Shaping a minibinder against a Bacillaceae sterol-binding domain

The target is a sterol-binding domain-containing protein from Bacillaceae: MTSAIENYTIQEISKKTATLMNEQPGPIKELGITYQFTIIDEDYAFQMHFDHGVVTVHEELSYEPACTLFLSGKSFKKLLIGQLNGTAAYMMGKLKVNGSLVHAIKMEGLLRQYELGRYFEK

The starting binder is a 69-residue miniprotein: MVEEKIEELDEEFEKIADKMFEVYDEFKKSGPSPEESEKFYEKFIEFLMKLRPEYKERKKEILKGEENQ

In silico complex, binder last:
């Protein structure tokens, strides 16, 4: 288990993820949606707003999200790098979802497609 | 140990979820219509909703077993 992602704040992770997706926009080119991530043990939340090949991060929570994911900071970090199966986390109560479960499942697939873990190994 | 039993339960459910995601990946590769996709997600979610209470119940039993030891 590469634990270098534990050296990053959630804010750093969200911005780096958006940067990486914007540099490789193929998988997000068809998306027109807003996800919210609420980090229940850190009093922090942000939105990822996807607009046809561009993603932006919004800490002011100004969009109406199609899907809000509620999870701990540890679970968020593991989910992002593919070390936590989001479907399993939902079954175990480590992940709660408000709104569209369909879009939550699609978000997990998107994260797996990007293979983000290699960008947090240092 | 209770912690080890919980880890074994978590691993069991993670394996189930991994298999579900394998099915999801194969489904996506099949090029489904919007209607086929909608039906797939409904069944996928229905299955998830059956598994959550099963996990919760089994974890509760493991934790209660701690009181007897």
């Amino acid at each position: 288990m590469t634990s270098a992602i534990e050296n990053y704040t959630i804010q750093e992770i969200s911005k780096k993820t958006a940067t990486l997706m914007n540099e490789q926009p193929g998988p997000i080119k068809e998306l027109g949606i807003t996800y919210q991530f609420t980090i229940i043990d850190e009093d922090y939340a942000f939105q990822m707003h996807f607009d046809h090949g561009v993603v932006t991060v919004h800490e002011e929570l100004s969009y109406e999200p199609a899907c809000t994911l509620f999870l701990s900071g540890k679970s968020f970090k593991k989910l992002l790098i593919g070390q936590l199966n989001g479907t399993a986390a939902y079954m175990m109560g480590k992940l709660k979802v408000n709104g569209s479960l369909v879009h939550a499942i699609k978000m997990e697939g998107l994260l797996r497609q990007y293979e983000l873990g290699r960008y947090f190994e240092k | 140990m209770v912690e080890e039993k919980i880890e074994e339960l978590d691993e069991e459910f993670e394996k189930i979820a991994d298999k579900m995601f394998e099915v999801y990946d194969e489904f996506k590769k099949s090029g489904p219509s919007p209607e086929e996709s909608e039906k797939f997600y409904e069944k996928f979610i229905e299955f998830l909703m059956k598994l959550r209470p099963e996990y919760k119940e089994r974890k509760k039993e493991i934790l209660k077993g701690e009181e007897n030891q």

The site is mostly helical. Target residues T87, A88, Y90, M91, M92, L101, V102 and I105 offer a largely nonpolar surface, alongside G109 and the charged K106, E108 and R112, while loops contribute N85, G93 and K94. The binder meets this surface with two helices. Every residue mentioned from 85 upward is the target's, and lower numbers are the binder's. All structures and outcomes here are computed predictions, and real binding may differ.

The starting sequence serves as the current lead, and the first design makes the mutation Y55→F in helix 2, where the tyrosine rests on target M92. It scores far below the lead, and the calculation cannot place it reliably. Only a hydroxyl has been removed, and the contact with M92 does not explain why that should matter so much.

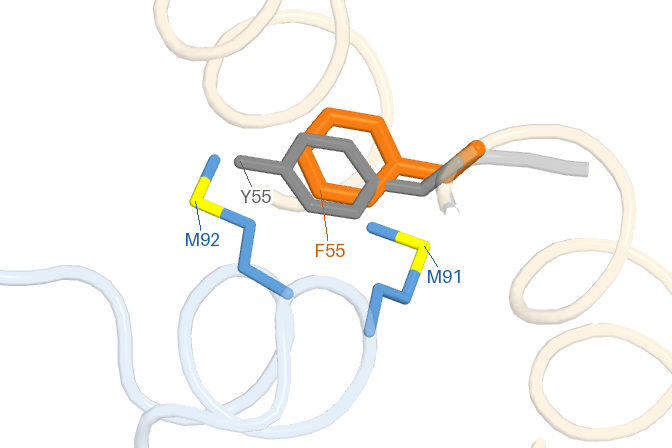
Y55→F overlaid on the earlier pose near target M91 and M92, with the old side chain gray, the new one orange and target residues blue. Throughout, dashed lines are the polar contacts of just the one model drawn; only those that persist from model to model count as bonds in the text.

Next come Y41→W and L48→A, both in helix 2. Y41 lies against target V102, I105 and K106, and L48 against Y90 and M91. The pair is disfavored by the calculation. W41 loses V102, A48 loses Y90, and binder Y24 comes away from I105. A bulkier ring may fit awkwardly, or alanine may leave a gap, but the two effects cannot be separated.

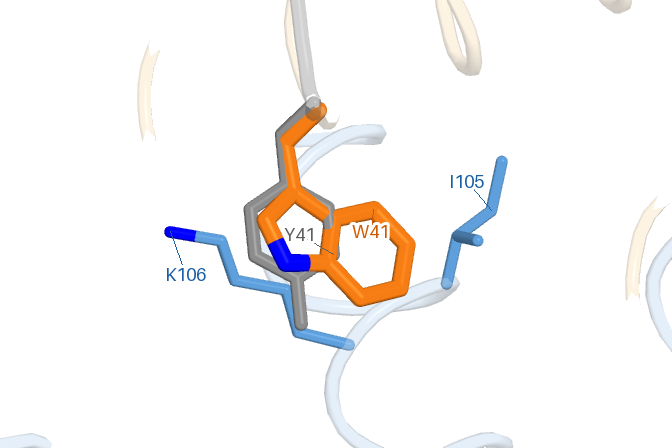
Y41→W beside target I105 and K106, with the old binder laid onto the new pose.

L48→K is combined with Y55→W, changing the residues that cover target Y90, M91 and M92. This is a much poorer predicted binder, with no trustworthy binding arrangement. Putting a charge against nonpolar side chains could be costly, as could enlarging the ring at 55.

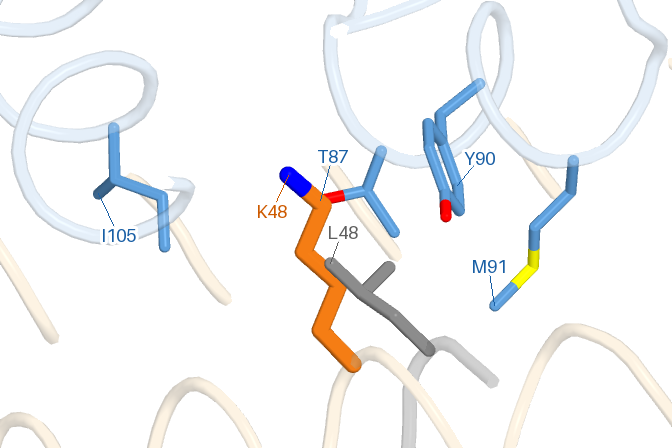
L48→K near target T87, Y90, M91 and I105.

In helix 1, M20→E replaces a methionine that touches target T87. The design scores below the current lead. The glutamate finds no lasting partner, and binder M49 also loses touch with Y90. Methionine probably supplies nonpolar packing that a carboxylate, which prefers water, cannot.

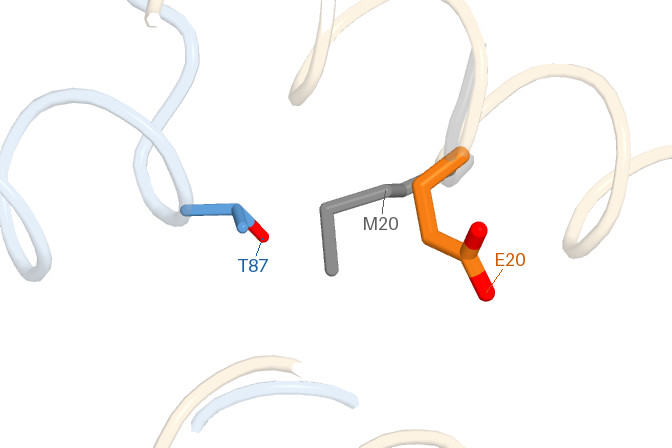
M20→E beside target T87.

M20→T changes the same T87 contact, this time along with R52→L. The helix 2 arginine lies against target Y90 and M91 and donates a hydrogen bond to the Y90 backbone. The calculation strongly disfavors the pair and leaves its placement uncertain. Both replacements are shorter, so either might fail to reach the target.

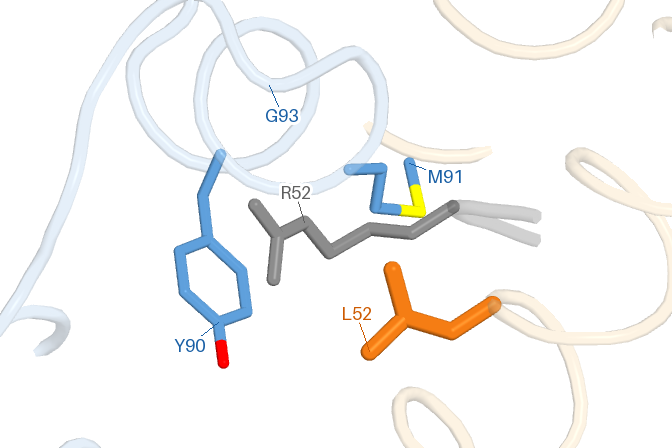
R52→L near target Y90, M91 and G93.

Another design joins F44→H, at a ring that sits on target I105, with R52→W at the Y90 and M91 contact. It falls far below the lead, without a dependable model of the complex. Histidine is more polar than phenylalanine, and tryptophan is much more rigid than arginine, so there are plausible problems at both positions.

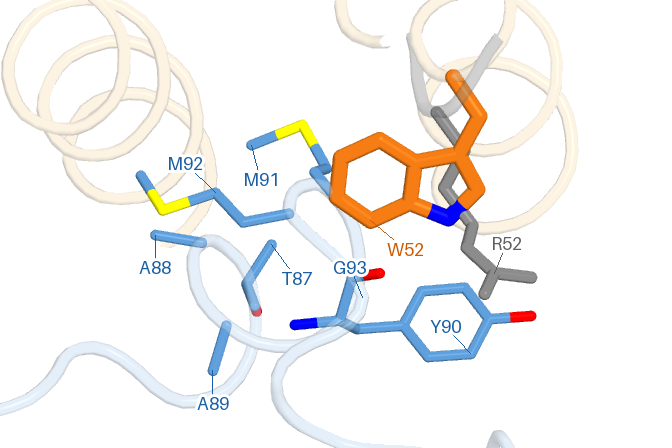
R52→W overlaid on the earlier pose, beside the target stretch from T87 to G93.

F44→N and I45→V alter neighbors that both touch target I105, with I45 also reaching L101. The result is a poorer predicted binder. N44 only grazes I105, while V45 trades I105 for V102 and keeps L101. Leaving the target's isoleucine with less nonpolar cover is a likely cost.

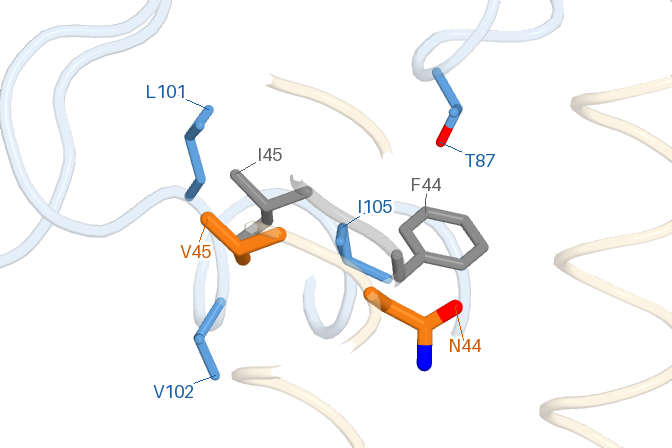
I45→V and F44→N near target T87, L101, V102 and I105.

D10→L is paired with R52→F. D10, in helix 1, touches target M92 and forms a salt bridge with K94, while R52 holds Y90 and M91. The design is heavily disfavored, and no convincing pose emerges. Each mutation removes a charged group that had a polar partner, though their separate costs are unknown.

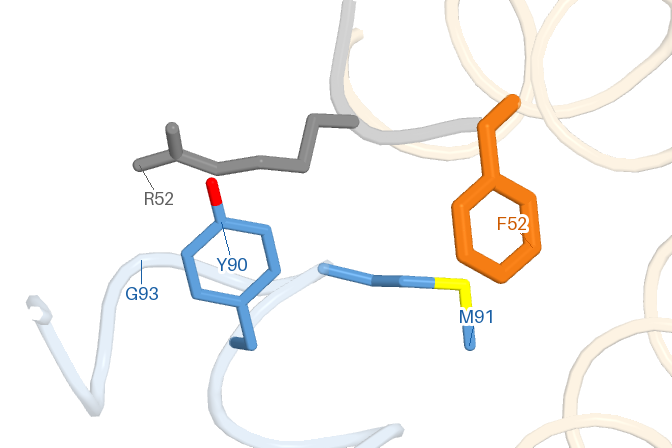
R52→F overlaid on the earlier pose near target Y90, M91 and G93.

Y24→F removes the hydroxyl from a ring on target I105, and L48→V shortens the side chain on Y90 and M91. Together they score about level with the current lead, which stays in place. F24 still meets I105, and V48 keeps Y90 but not M91. Both remain nonpolar, which may be why the pair is tolerated.

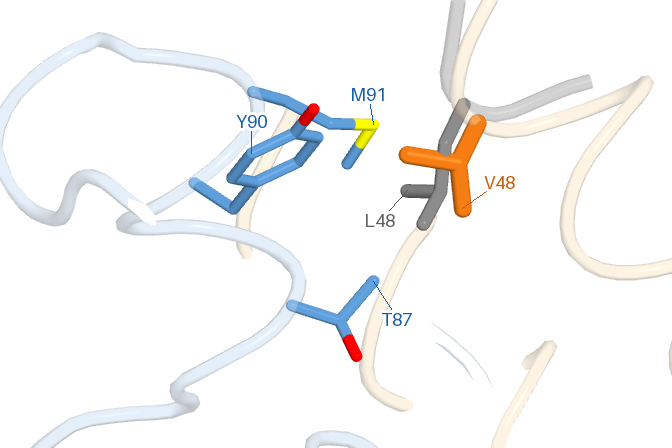
L48→V near target T87, Y90 and M91.

D10→L now appears alone, replacing the aspartate that contacts target M92 and K94. It scores below the lead. Leucine still touches M92 but cannot form the salt bridge, and binder F13 loses M91. With a lysine nearby, an acid seems more useful here than added nonpolar surface.

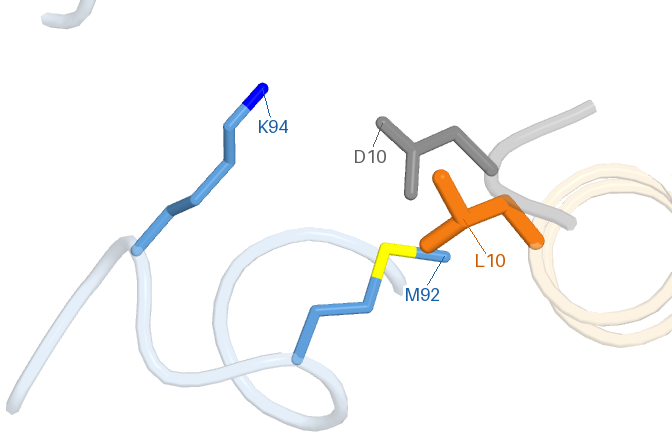
D10→L beside target M92 and K94.

R52→K changes the residue that packs against target Y90 and M91 and hydrogen bonds to the Y90 backbone. The calculation favors it, and it becomes the current lead. Lysine keeps the packing without the hydrogen bond, so that bond appears dispensable. A long, flexible, positively charged side chain may be what suits this spot, although the contacts do not show why lysine beats arginine.

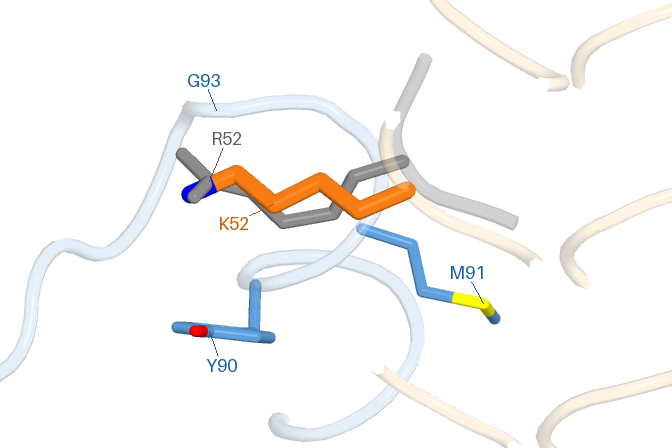
R52→K near target Y90, M91 and G93.

On this K52 background comes D10→E. The aspartate here touches target M92 but has no salt bridge to K94. The score is essentially unchanged, and the mutation is not kept. The longer glutamate holds M92 and does reach K94, a reminder that an extra salt bridge need not improve a prediction.

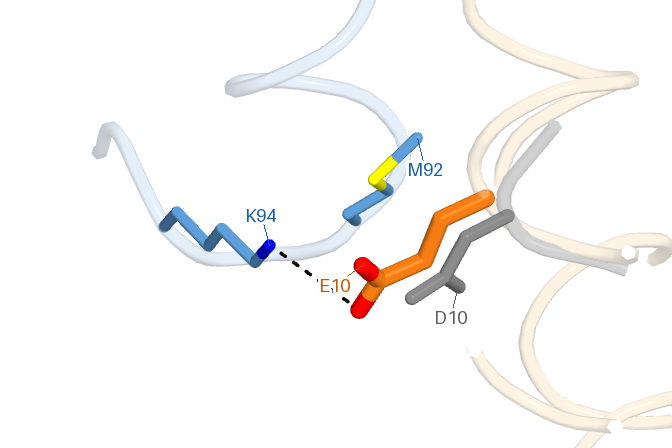
D10→E beside target M92 and K94.

E14→L and M20→Y alter helix 1, where E14 leans on target M92 and M20 on T87. The design is a far poorer predicted binder. L14 touches A88 instead of M92, and Y20 makes no stable contact, while binder F44 picks up T87. The tyrosine may be too bulky for the methionine's place, but the leucine could be just as responsible.

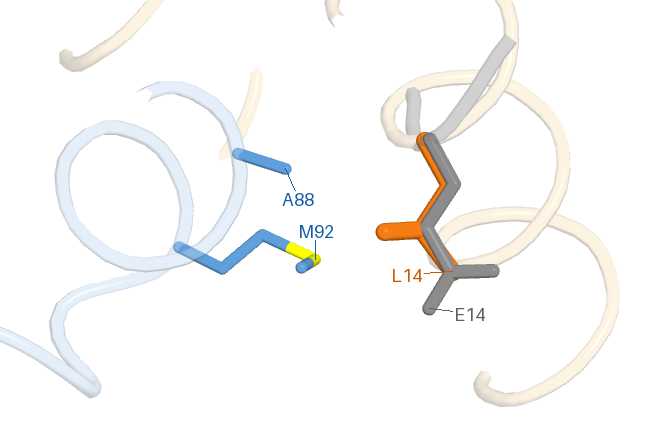
E14→L near target A88 and M92.

L48→M and L51→K replace leucines in helix 2, the first on target Y90 and M91 and the second on M91. This design scores above the current lead and takes over, adding both mutations to K52. M48 now spans T87, Y90 and I105, and K51 stays on M91, presumably through its carbon chain. In helix 1, F13 gains M92, M20 gains M91 and F21 gains T87, though E14 loses M92. Methionine's flexible reach may let the surfaces settle together, but neither mutation is tested alone.

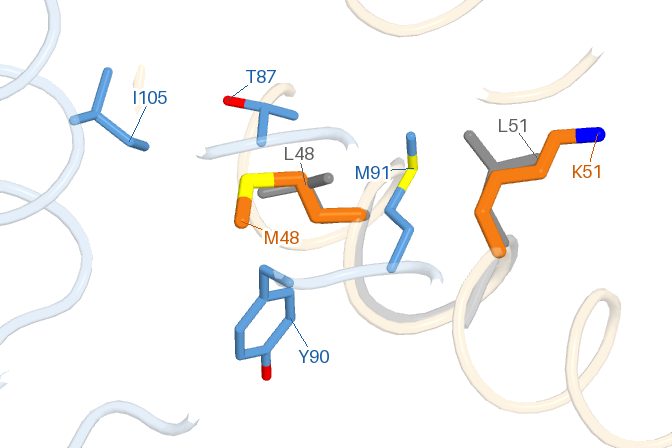
L48→M and L51→K near target T87, Y90, M91 and I105.

F21→W enlarges a helix 1 ring that touches target T87, E108 and R112. It is a better predicted binder and becomes the lead. Tryptophan keeps E108 and R112, adds I105 and G109, and hydrogen bonds to T87. Glycine has no side chain, so G109 probably leaves room for the broad ring, whose NH offers a hydrogen bond donor that phenylalanine lacks.

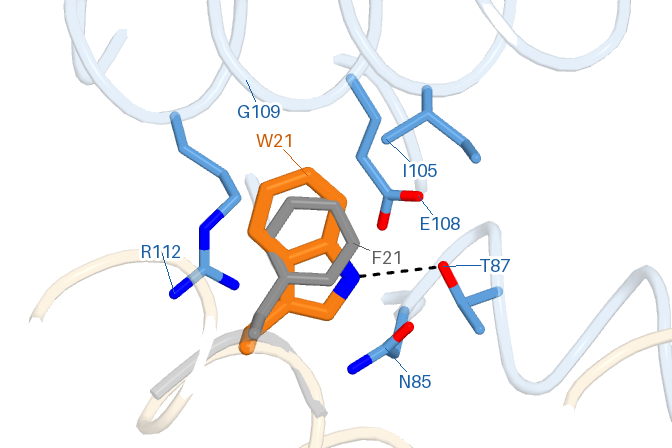
F21→W among target N85, T87, I105, E108, G109 and R112.

F44→N and Y55→F return together. In the current lead, F44 covers target T87 and I105, and Y55 rests on M92. The calculation disfavors this design by a wide margin. F55 keeps M92, but N44 has no consistent contact. Binder W21 loses I105 while gaining a hydrogen bond to E108, and the D10 salt bridge to K94, present again in this lead, disappears. Thinner packing on I105 may contribute, though Y55→F was already costly alone.

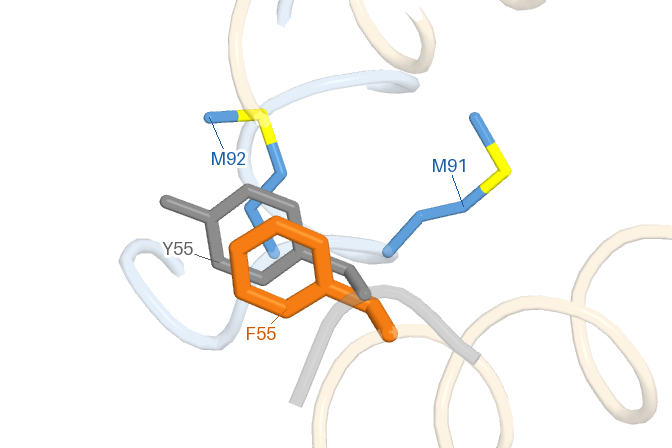
Y55→F near target M91 and M92.

W21→E is combined with K52→L. The tryptophan bonds to target T87 and covers I105, E108, G109 and R112, while the lysine lies on Y90 and M91. The design scores far below the lead. The binder shifts, with E21 hydrogen bonding to N85, L52 retaining only M91, and binder A17 and M20 both leaving T87. Losing the large ring plausibly removes an anchor, although leucine at 52 was also part of an earlier steep drop.

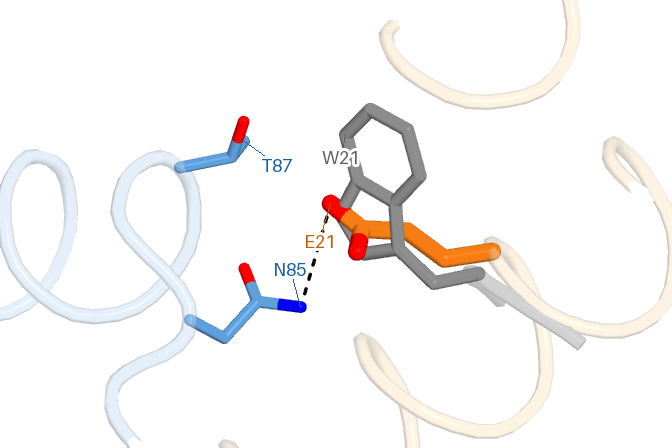
W21→E near target N85 and T87, with the old binder laid onto the new pose.

D10→E is tried with I45→A. D10 touches target M92 and pairs with K94, and I45 now contacts L101, V102 and I105. The combination is favored by the calculation, and both mutations are kept. E10 preserves the aspartate's contacts, while A45 touches only L101. Binder M48 gains L101, E14 regains M92 and E38 forms a salt bridge with K106, although D25 loses one with R112 and A17 leaves N85. The small alanine may let helix 2 sit differently, but D10→E was neutral only on an earlier background, so the credit cannot be assigned.

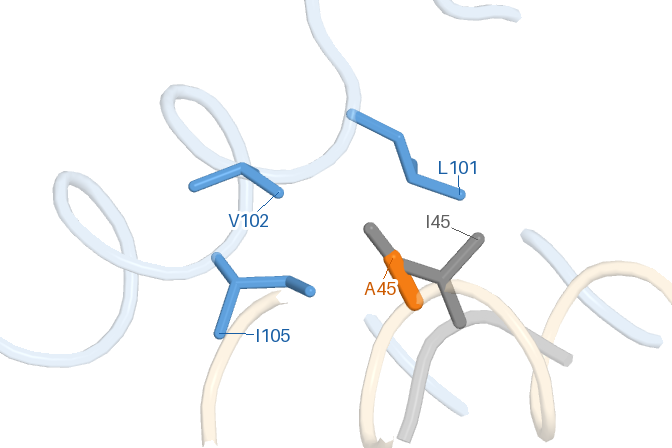
I45→A near target L101, V102 and I105.

That design is the best overall, and a far better predicted binder than the start, with a confidently modelled interface. It carries D10→E, F21→W, I45→A, L48→M, L51→K and R52→K: MVEEKIEELEEEFEKIADKMWEVYDEFKKSGPSPEESEKFYEKFAEFMMKKKPEYKERKKEILKGEENQ

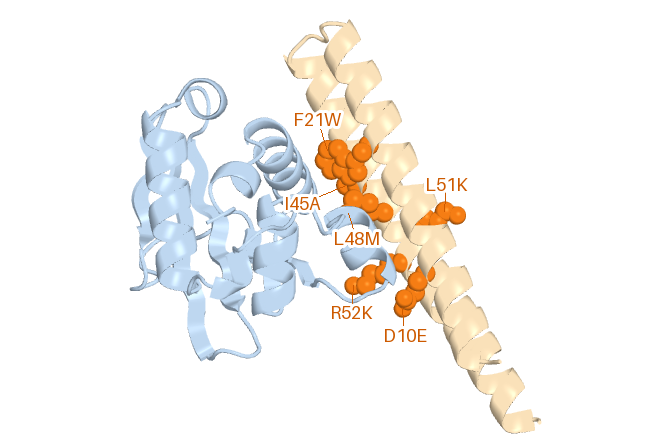
The final complex, with the target pale blue, the binder pale orange and the side chains that differ from the start as orange spheres.

The predictions favor a binder that covers the target's nonpolar surface with well-fitted side chains. On helix 1, they prefer tryptophan at 21, lying over I105 and G109 and bonding to T87, and methionine at 20 against T87 and M91, with F13 and A17 filling in nearby. On helix 2, the best design keeps aromatic rings at 41 and 44 on I105, a flexible methionine at 48 reaching from Y90 to L101, and a small alanine at 45. Tyrosine is preferred at 55 against M92, and lysine at 52 along Y90 and M91, with lysine also accepted at 51.

Around that core, the calculation favors an acid at 10 facing K94, and the final model adds E38 against K106 and keeps D18 bonded to N85. The clearest things to avoid are leucine at 10, glutamate at 20 and phenylalanine at 55, each disfavored alone. Polar replacements at 44, a charge at 21 or 48, and leucine or an aromatic ring at 52 also look unpromising, though each is seen only alongside another mutation.